The target is a CheW-like domain-containing protein: MTDETKLWCALIPCSRTETWAVPQNCLAEIVTLHTDALQPPAQIIWRERTVPVLDLGGEEGPEWQQPHRDAGLVAVFLGLRGDDCEYWAVAIRGDGLKVAPLVPAEVEDAPGQARDYATAAFTFHGQLCQVPDLDSFQKKIAVSSMVA

The starting antibody Fv, with heavy and light chains each numbered sequentially: VH: DVQLQESGPSLVKPSQTLSLTCSVTGDSVTSGFWSWIRKFPGNRLEYMGYVDSDGDTYYNPSLKSRISITRDTSKNQYYLDLNSVTTEDTATYYCANLQKNYWGQGTLVTVSA VL: DIVLTQSPATLSVTPGNSVSLSCRASQSVRGFLHWYQQKSHESPRLLIKFANQLISGIPSRFSGSGSGTDFTLSINSVETEDFGMYFCQQTNDLPFTFGGGTKLEIK

Predicted starting complex, target first:
Amino acid sequence: MTDETKLWCALIPCSRTETWAVPQNCLAEIVTLHTDALQPPAQIIWRERTVPVLDLGGEEGPEWQQPHRDAGLVAVFLGLRGDDCEYWAVAIRGDGLKVAPLVPAEVEDAPGQARDYATAAFTFHGQLCQVPDLDSFQKKIAVSSMVA
Amino acid sequence: DVQLQESGPSLVKPSQTLSLTCSVTGDSVTSGFWSWIRKFPGNRLEYMGYVDSDGDTYYNPSLKSRISITRDTSKNQYYLDLNSVTTEDTATYYCANLQKNYWGQGTLVTVSA
Amino acid sequence: DIVLTQSPATLSVTPGNSVSLSCRASQSVRGFLHWYQQKSHESPRLLIKFANQLISGIPSRFSGSGSGTDFTLSINSVETEDFGMYFCQQTNDLPFTFGGGTKLEIK
């Protein structure tokens, strides 16, 4: 394997039907939250910071917390802007995050299947992936967290 | 200590533009979200909009094209302009930074012929 | 717009007793729900952020609970300085919206 021919991506199941594909270097950490709560919190304390959590699954999707694991997962993203929001997170649903090398021959563009929030969509190993507009999401979550 | 102070006319005639200034001391308007919020007679609060650290704005759709929020970083002030006012715009107007928990004292603006 | 409905509209209580104030959202706001106190001729004072996080300097007799659509502000052993208006606010969706308020008054 050579680094020059591969782009490493994180594949993040955000809801029952939506999987995000992002460059791995956009992520700061995958955090396990030990909790009885069935849905993700609006924010977490991570490395002594308050970090807001985006949840695409909502109340209609599968429970975020797995009953027999006593835990839920969030992916912490590096912020794109300074003081407004240094870090933010997204709830990970389904079977958890996967990291995969994106091989061009195995990627098929699927622009007609891109969600409104996505800049692109593609399939990879039979999985439909959305490329989210991360700047727009960071602004949205910063606005929702705009209380002391 | 941080202070926000609203200033402007207390009486505005219908169809005119309501213009208010928020003067900020102790912090910079270039950092965070700077909001306008109003409280109508009868204790109903309405979020009007903000200007953020990049100078980008948000306006409540209920105010449509009547509202403008701007800032002057050299004076450390931000502004509310509300066009074509009616008596329904009579309210106490607050400037606020919700992220930092700063509120002005509020200024009552009456719209009356 | 997300509608926040506060109940009761007025709550009369004898100091020393405990009370609970309700805020119900027309759709889920998850944990993006905040509580303010406002006394006559004053600006709103933030008490609780994100449903249950007490603001520094607010007495510990105040607490918040709930998630999704149903939220409660509780005041254990009400004191005379607690009388006034209480508002909930959601920041899950723009425009941010406020509840109609609950007036807490002496019985």
């Amino acid at each position: 394997m050579t680094d020059e021919t591969k782009l490493w991506c994180a594949l993040i199941p955000c809801s029952r039907t939506e999987t995000w594909a992002v460059p791995q270097n956009c992520l700061a950490e995958i955090v396990t939250l030990h909790t009885d709560a069935l849905q993700p919190p609006a924010q977490i304390i991570w490395r002594e910071r308050t970090v807001p959590v985006l949840d695409l699954g909502g109340e209609e999707g599968p429970e975020w917390q797995q009953p027999h694991r006593d835990a839920g997962l969030v992916a912490v993203f590096l912020g794109l802007r300074g003081d407004d929001c240094e870090y933010w997170a997204v709830a990970i649903r389904g079977d958890g995050l996967k990291v995969a090398p994106l091989v061009p021959a195995e990627v098929e563009d699927a622009p007609g299947q891109a969600r409104d929030y996505a800049t692109a969509a593609f399939t990879f190993h039979g999985q439909l992936c959305q490329v989210p507009d991360l700047d727009s999401f960071q602004k949205k979550i910063a606005v929702s967290s705009m209380v002391a | 200590d941080v202070q926000l102070q609203e200033s402007g006319p207390s009486l505005v005639k219908p169809s005119q533009t309501l213009s208010l200034t928020c003067s900020v001391t102790g912090d910079s308007v270039t950092s965070g979200f700077w909001s306008w919020i109003r409280k109508f007679p009868g204790n109903r609060l309405e979020y009007m909009g903000y200007v953020d650290s990049d100078g980008d704005t948000y306006y409540n759709p209920s105010l449509k094209s009547r509202i403008s929020i701007t800032r002057d970083t050299s004076k450390n002030q931000y502004y509310l302009d509300l066009n074509s006012v009616t008596t329904e715009d009579t309210a106490t107007y607050y400037c606020a930074n919700l992220q930092k928990n700063y509120w002005g004292q509020g200024t009552l603006v009456t719209v009356s012929a | 717009d997300i509608v926040l409905t506060q109940s009761p509209a007025t709550l009369s209580v004898t100091p020393g007793n405990s009370v609970s104030l309700s805020c119900r959202a027309s759709q889920s706001v998850r944990g993006f729900l905040h509580w303010y106190q406002q006394k006559s001729h004053e600006s709103p004072r933030l008490l609780i952020k994100f449903a249950n996080q007490l603001i520094s300097g607010i007495p510990s007799r105040f607490s918040g609970s709930g998630s999704g659509t149903d939220f409660t502000l509780s005041i254990n052993s009400v004191e005379t300085e607690d009388f006034g208006m209480y508002f909930c606010q959601q920041t899950n969706d723009l425009p941010f919206t406020f509840g109609g308020g609950t007036k807490l008054e002496i019985k």

All structures and effects on binding described here come from computational prediction, not from laboratory measurement.

## Round 1: heavy Y50M

With Y50M in heavy CDR-H2, predicted affinity is far lower than for the starting design, which remains the baseline. The tyrosine rests against target V143 and M146, near the target's C-terminus. The methionine variant cannot be placed reliably, so its contacts are unknown. A flexible chain may be unable to supply the broad, firm surface that the ring offers these hydrophobic residues.

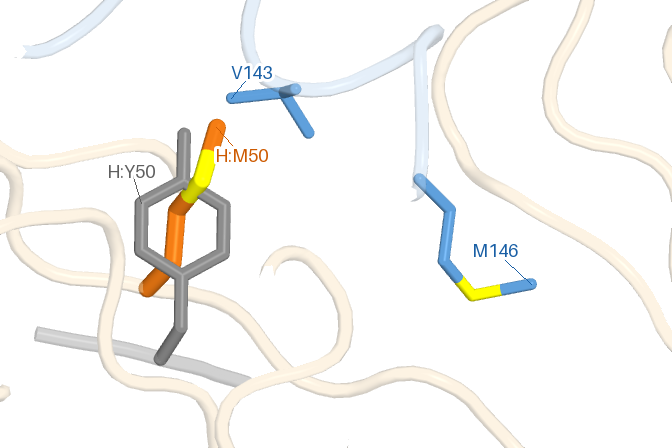
Heavy Y50M beside target V143 and M146, with the old side chain gray, the new one orange and target residues blue. Here and below, any dashes link polar atoms that lie close in one sampled model; only those that persist from model to model count as bonds in the text.

## Round 2: light F96M

Light F96M, in CDR-L3, scores about level with the baseline and is not kept. Methionine touches target V143 and M146 just as phenylalanine does, which suggests that this position needs nonpolar bulk but not necessarily a ring.

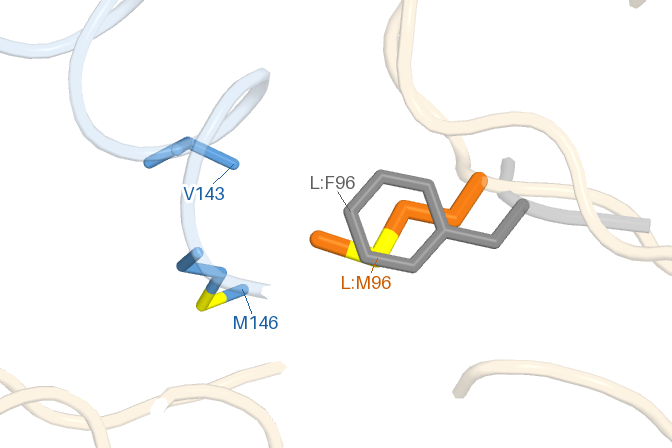
Light F96M with target V143 and M146.

## Round 3: light F96R

The light F96R variant is expected to be a far weaker binder and is set aside. Where phenylalanine meets target V143 and M146, arginine yields no dependable model of the complex. The likely cause is the cost of burying a charge against hydrophobic side chains, since the similarly flexible but uncharged methionine is tolerated.

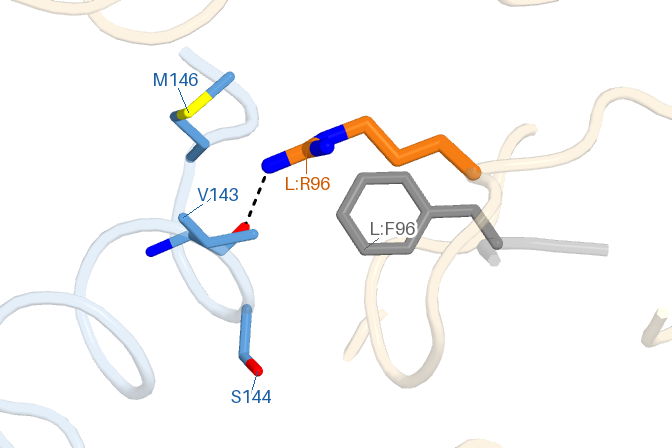
Light F96R near target V143, S144 and M146.

## Round 4: heavy Y50D and D54Y

Together, heavy Y50D and D54Y in CDR-H2 score far below the baseline, and neither is kept. The first puts a charge in place of the ring against target V143 and M146, while the second removes the acid that pairs with target R81. The resulting binding arrangement is too uncertain to interpret, and either edit could be responsible.

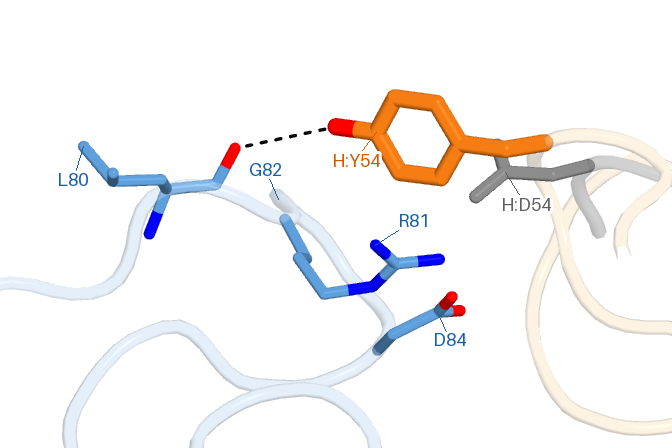
Heavy D54Y near target L80, R81, G82 and D84.

## Round 5: light F32I

Predicted affinity is lower with light F32I in CDR-L1, so the baseline stands. Phenylalanine spans target A42 and S144, whereas isoleucine keeps only A42. Elsewhere, heavy L98 and Q99 lose their backbone hydrogen bonds to target A148, and light L46 loses target V147. The shorter, branched side chain may hold the target's C-terminal tail in place less well.

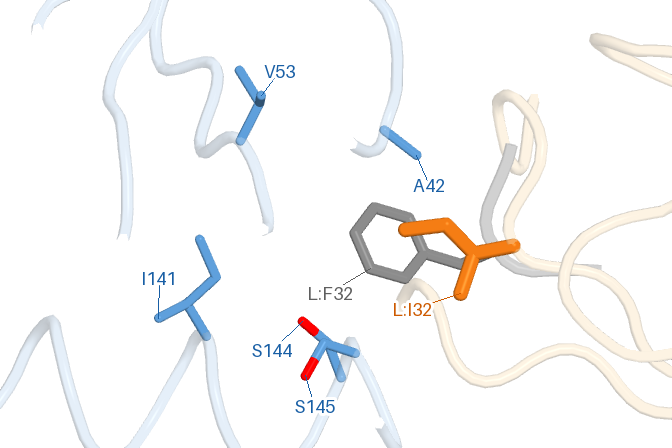
Light F32I among target A42, V53, I141, S144 and S145.

## Round 6: heavy L98R and light F32Y

Combining heavy L98R in CDR-H3 with light F32Y gives a design that scores below the baseline and is dropped. Locally, both residues gain contacts. The arginine stays against target M146 and hydrogen-bonds to the target backbone at V143, M146 and A148, while the tyrosine keeps the old ring contacts and adds a bond to the backbone of target A42.

Heavy S31 and D54 also pick up target D83 and K139, respectively. However, hydrogen bonds from heavy Q99 and light K49 to target A148 disappear, as does that from light N92 to target S144. The new polar contacts may not repay this disruption, though the effects of the edits cannot be separated.

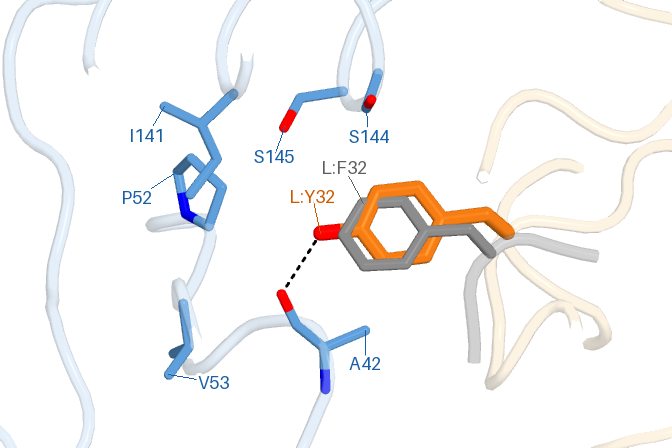
Light F32Y with nearby target residues, including A42, P52 and S144.

## Round 7: heavy Q99R, light N92L and light F96L

Predicted affinity is higher with heavy Q99R in CDR-H3 plus light N92L and F96L in CDR-L3, and this design becomes the baseline. Heavy R99 keeps the backbone bond to target A148 and trades contact with target M146 for a hydrogen bond to the backbone of target S145. Light L92 preserves the bond to target S144, which runs through the binder's backbone and so does not need asparagine. Light L96 retains target M146 but gives up V143.

Nearby, light R30 gains a bond to the backbone of target P41, light K49 reaches target V147, and light F50 shifts from target S145 to A42. No single edit can be credited with the gain.

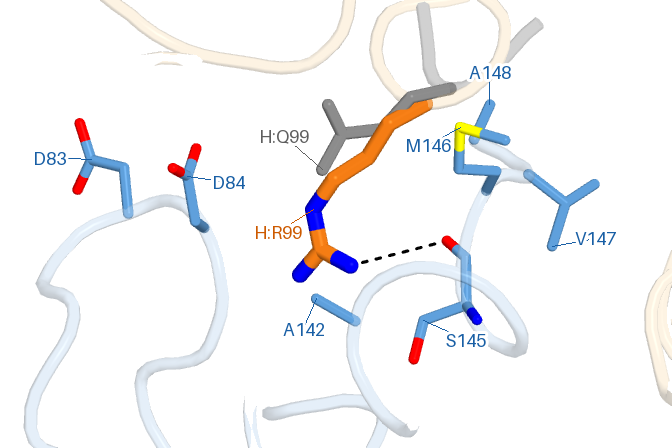
Heavy Q99R with target D83, D84, A142 and S145 through A148.

## Round 8: heavy R99S and K100R

Heavy R99S and K100R, neighbors in CDR-H3, score above the baseline and are both carried forward. The serine gives up the hydrogen bonds of heavy R99 and only grazes target S145 through A148. Heavy K100 has no consistent partner, but the arginine replacing it forms a salt bridge with target D84. That charge pair plausibly drives the gain, perhaps with the small serine making room, although neither edit is tested alone.

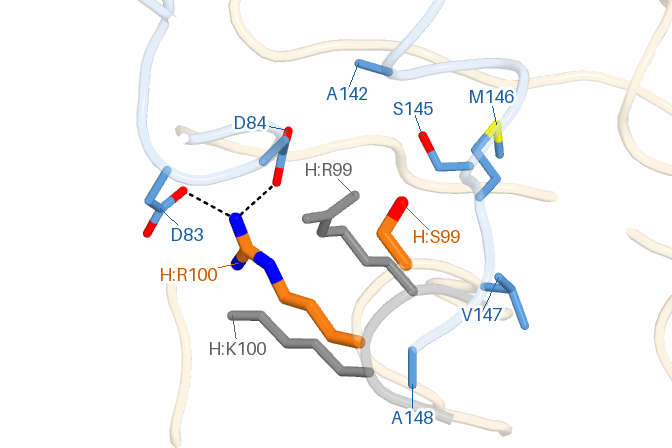
Heavy R99S and K100R with target D83, D84, A142 and S145 through A148.

## Round 9: light H34I and F50H

Light H34I in CDR-L1 with F50H in CDR-L2 is expected to make a much weaker binder, and the baseline is unchanged. Light H34 lies against target V147, while isoleucine merely brushes target S144 and M146. Light F50 covers target Q43, T50, S145 and V147, while histidine offers just a hydrogen bond to Q43.

The binder shifts on the target, gaining contacts around target L80, D83 and D84 as heavy F33, Y50 and L98 all let go of target M146. Losing the light chain's hold on target V147 may unseat the neighboring methionine.

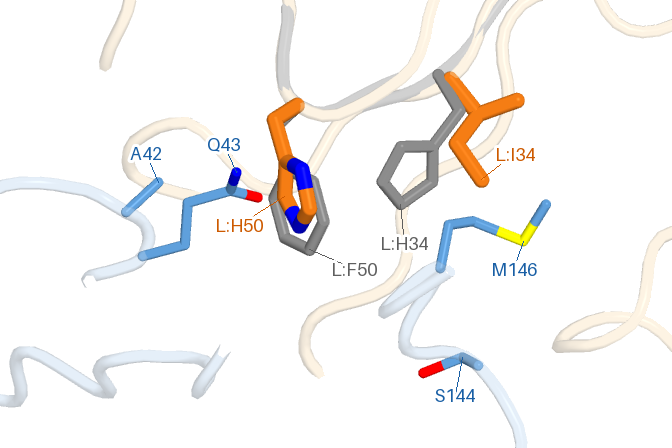
Light F50H and H34I, with the old binder overlaid on the new pose, near target A42, Q43, S144 and M146.

## Round 10: heavy G32N

Heavy G32N, in CDR-H1, leaves predicted affinity essentially unchanged and is not adopted. Both residues bond to target D84 through their backbone. Heavy S53 gains a hydrogen bond to that aspartate while heavy R100 loses its salt bridge to it, changes that may roughly cancel.

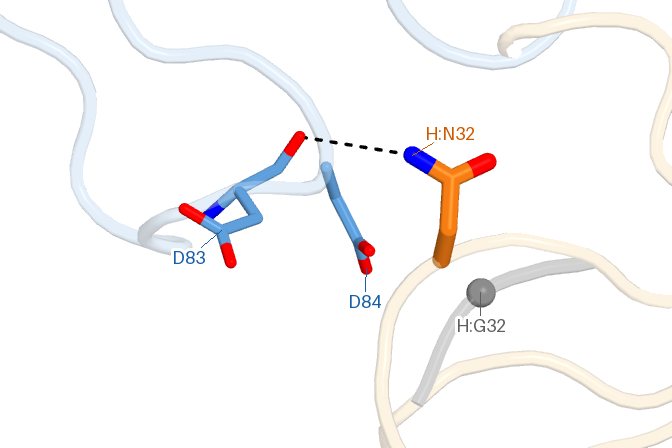
Heavy G32N beside target D83 and D84.

## Round 11: heavy N101P

The CDR-H3 edit heavy N101P scores below the baseline and is discarded. Asparagine touches target A148, whereas proline makes no lasting contact. Heavy S99 gains a backbone bond to target M146, but heavy R100 loses its salt bridge to target D84 and light F50 loses target V147. Proline restricts the backbone and may bend the loop away from its useful shape.

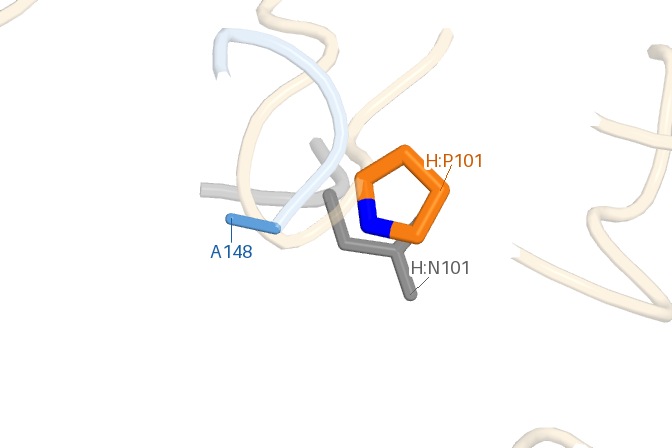
Heavy N101P next to target A148.

## Round 12: light F50Y and L96T

With light F50Y and L96T, predicted affinity is lower, and neither edit goes forward. Of the target residues that light F50 covers, tyrosine retains only Q43. Threonine, smaller and more polar than leucine, no longer reaches target M146, and heavy F33 and Y50 lose that residue too. Both edits add a hydroxyl to a largely nonpolar contact, and either might loosen the fit around the tail.

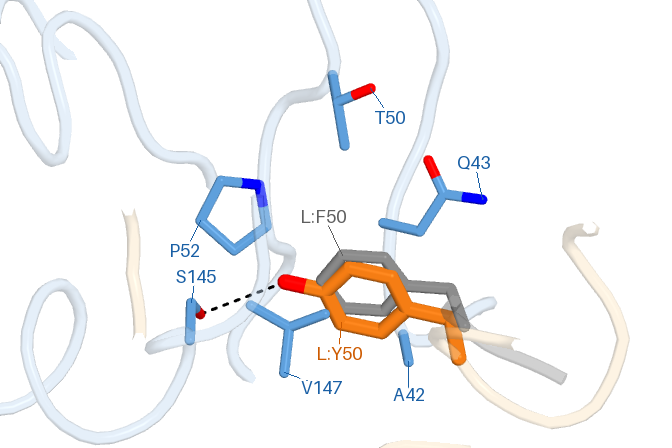
Light F50Y among target A42, Q43, T50, P52, S145 and V147.

## Round 13: light Q53E

Light Q53E, in CDR-L2, is expected to give a stronger binder and joins the baseline. Glutamine leans on target Q43 and hydrogen-bonds to target T50. Glutamate keeps that bond and settles against T50 itself, while light N52 gains a bond to target Q43 and light F50 reaches target A42. Light R30 loses a bond to the backbone of target P40.

The gain belongs to this edit alone. No salt bridge appears, so the benefit may come from a carboxylate accepting the threonine's hydrogen bond more readily, along with the adjustments around it.

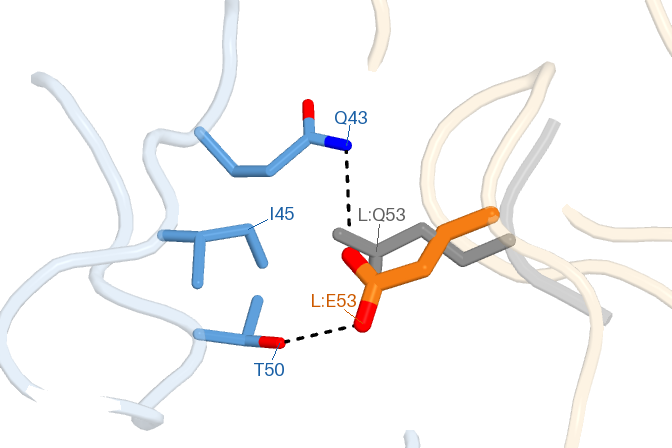
Light Q53E with target Q43, I45 and T50.

## Round 14: light H34Y and F50P

Light H34Y paired with F50P scores far below the baseline and is not retained. The tyrosine leaves target V147 for S144 and M146, and the proline barely reaches target Q43, abandoning A42, T50 and V147. The binder shifts again: heavy F33 and Y50 lose target M146, and heavy D54 loses its salt bridge to target R81. As in round 9, removing the support for target V147 seems to disturb the wider interface.

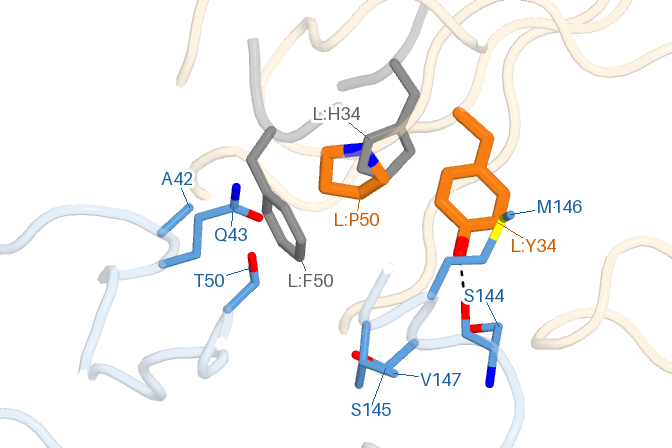
Light F50P and H34Y with target A42, Q43, T50 and S144 through V147.

## Round 15: light F50L

Predicted affinity is far lower with light F50L alone, so phenylalanine stays. Leucine keeps target Q43 but not A42, T50 or V147. Heavy F33 and Y50 again lose target M146, and heavy L98 loses its backbone bond to target A148. Hydrophobicity alone appears insufficient here, and the flat phenyl ring probably bridges the target's strands and tail. Its loss could also explain much of rounds 9, 12 and 14, without clearing the accompanying edits.

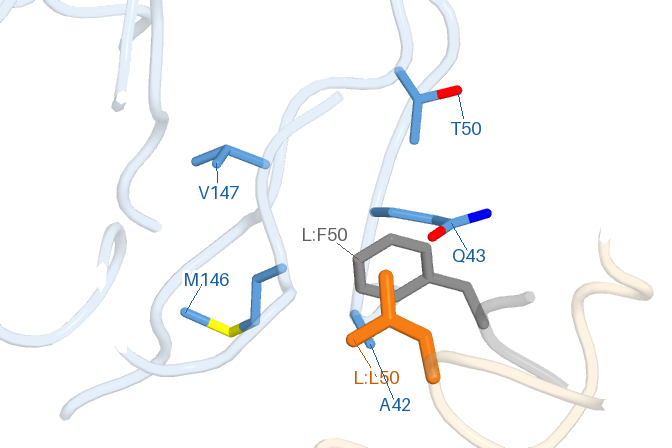
Light F50L among target A42, Q43, T50, M146 and V147.

## The resulting design and the target's preferences

The best design is the baseline from round 13, which carries heavy Q99S and K100R and light Q53E, N92L and F96L. It scores far above the starting design, and its interface is predicted with confidence.

Its sequence: VH: DVQLQESGPSLVKPSQTLSLTCSVTGDSVTSGFWSWIRKFPGNRLEYMGYVDSDGDTYYNPSLKSRISITRDTSKNQYYLDLNSVTTEDTATYYCANLSRNYWGQGTLVTVSA VL: DIVLTQSPATLSVTPGNSVSLSCRASQSVRGFLHWYQQKSHESPRLLIKFANELISGIPSRFSGSGSGTDFTLSINSVETEDFGMYFCQQTLDLPLTFGGGTKLEIK

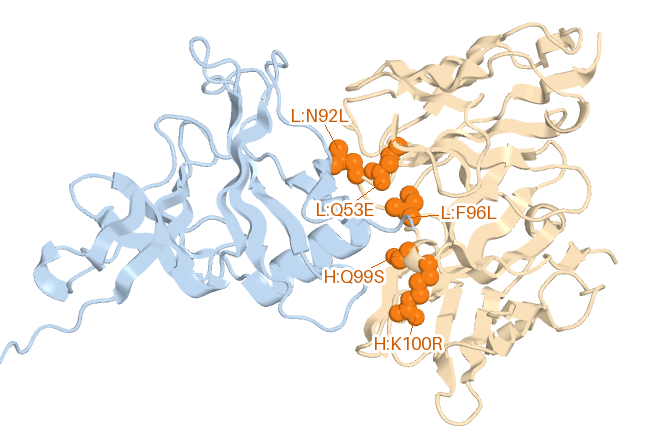
The whole final complex, with the target pale blue, the binder pale orange and side chains that differ from the start as orange spheres.

The predictions favor a binder that encloses the target's C-terminal stretch, V143 through A148. Heavy F33 and Y50 supply aromatic surfaces for target V143 and M146, helped by the leucines at heavy 98 and light 94 and 96. Light 96 accepts phenylalanine, methionine or, in combination, leucine. Phenylalanine is preferred at light 32 and especially light 50, where the rings link the region around target A42 to the C-terminal stretch. Light H34 supports target V147, though it is never edited alone.

Around this core, the models favor matched polar partners: arginine at heavy 100 for target D84, with serine at heavy 99, and glutamate at light 53 for target T50. The heavy CDR-H2 aspartates pair with target R81 and K139, but their individual value is untested.

The predictions argue against replacing the rings at heavy 50 or light 50, placing a charge at light 96, or putting proline at heavy 101. New hydrogen bonds elsewhere do not rescue predicted affinity in any variant where heavy F33 and Y50 lose their hold on target M146.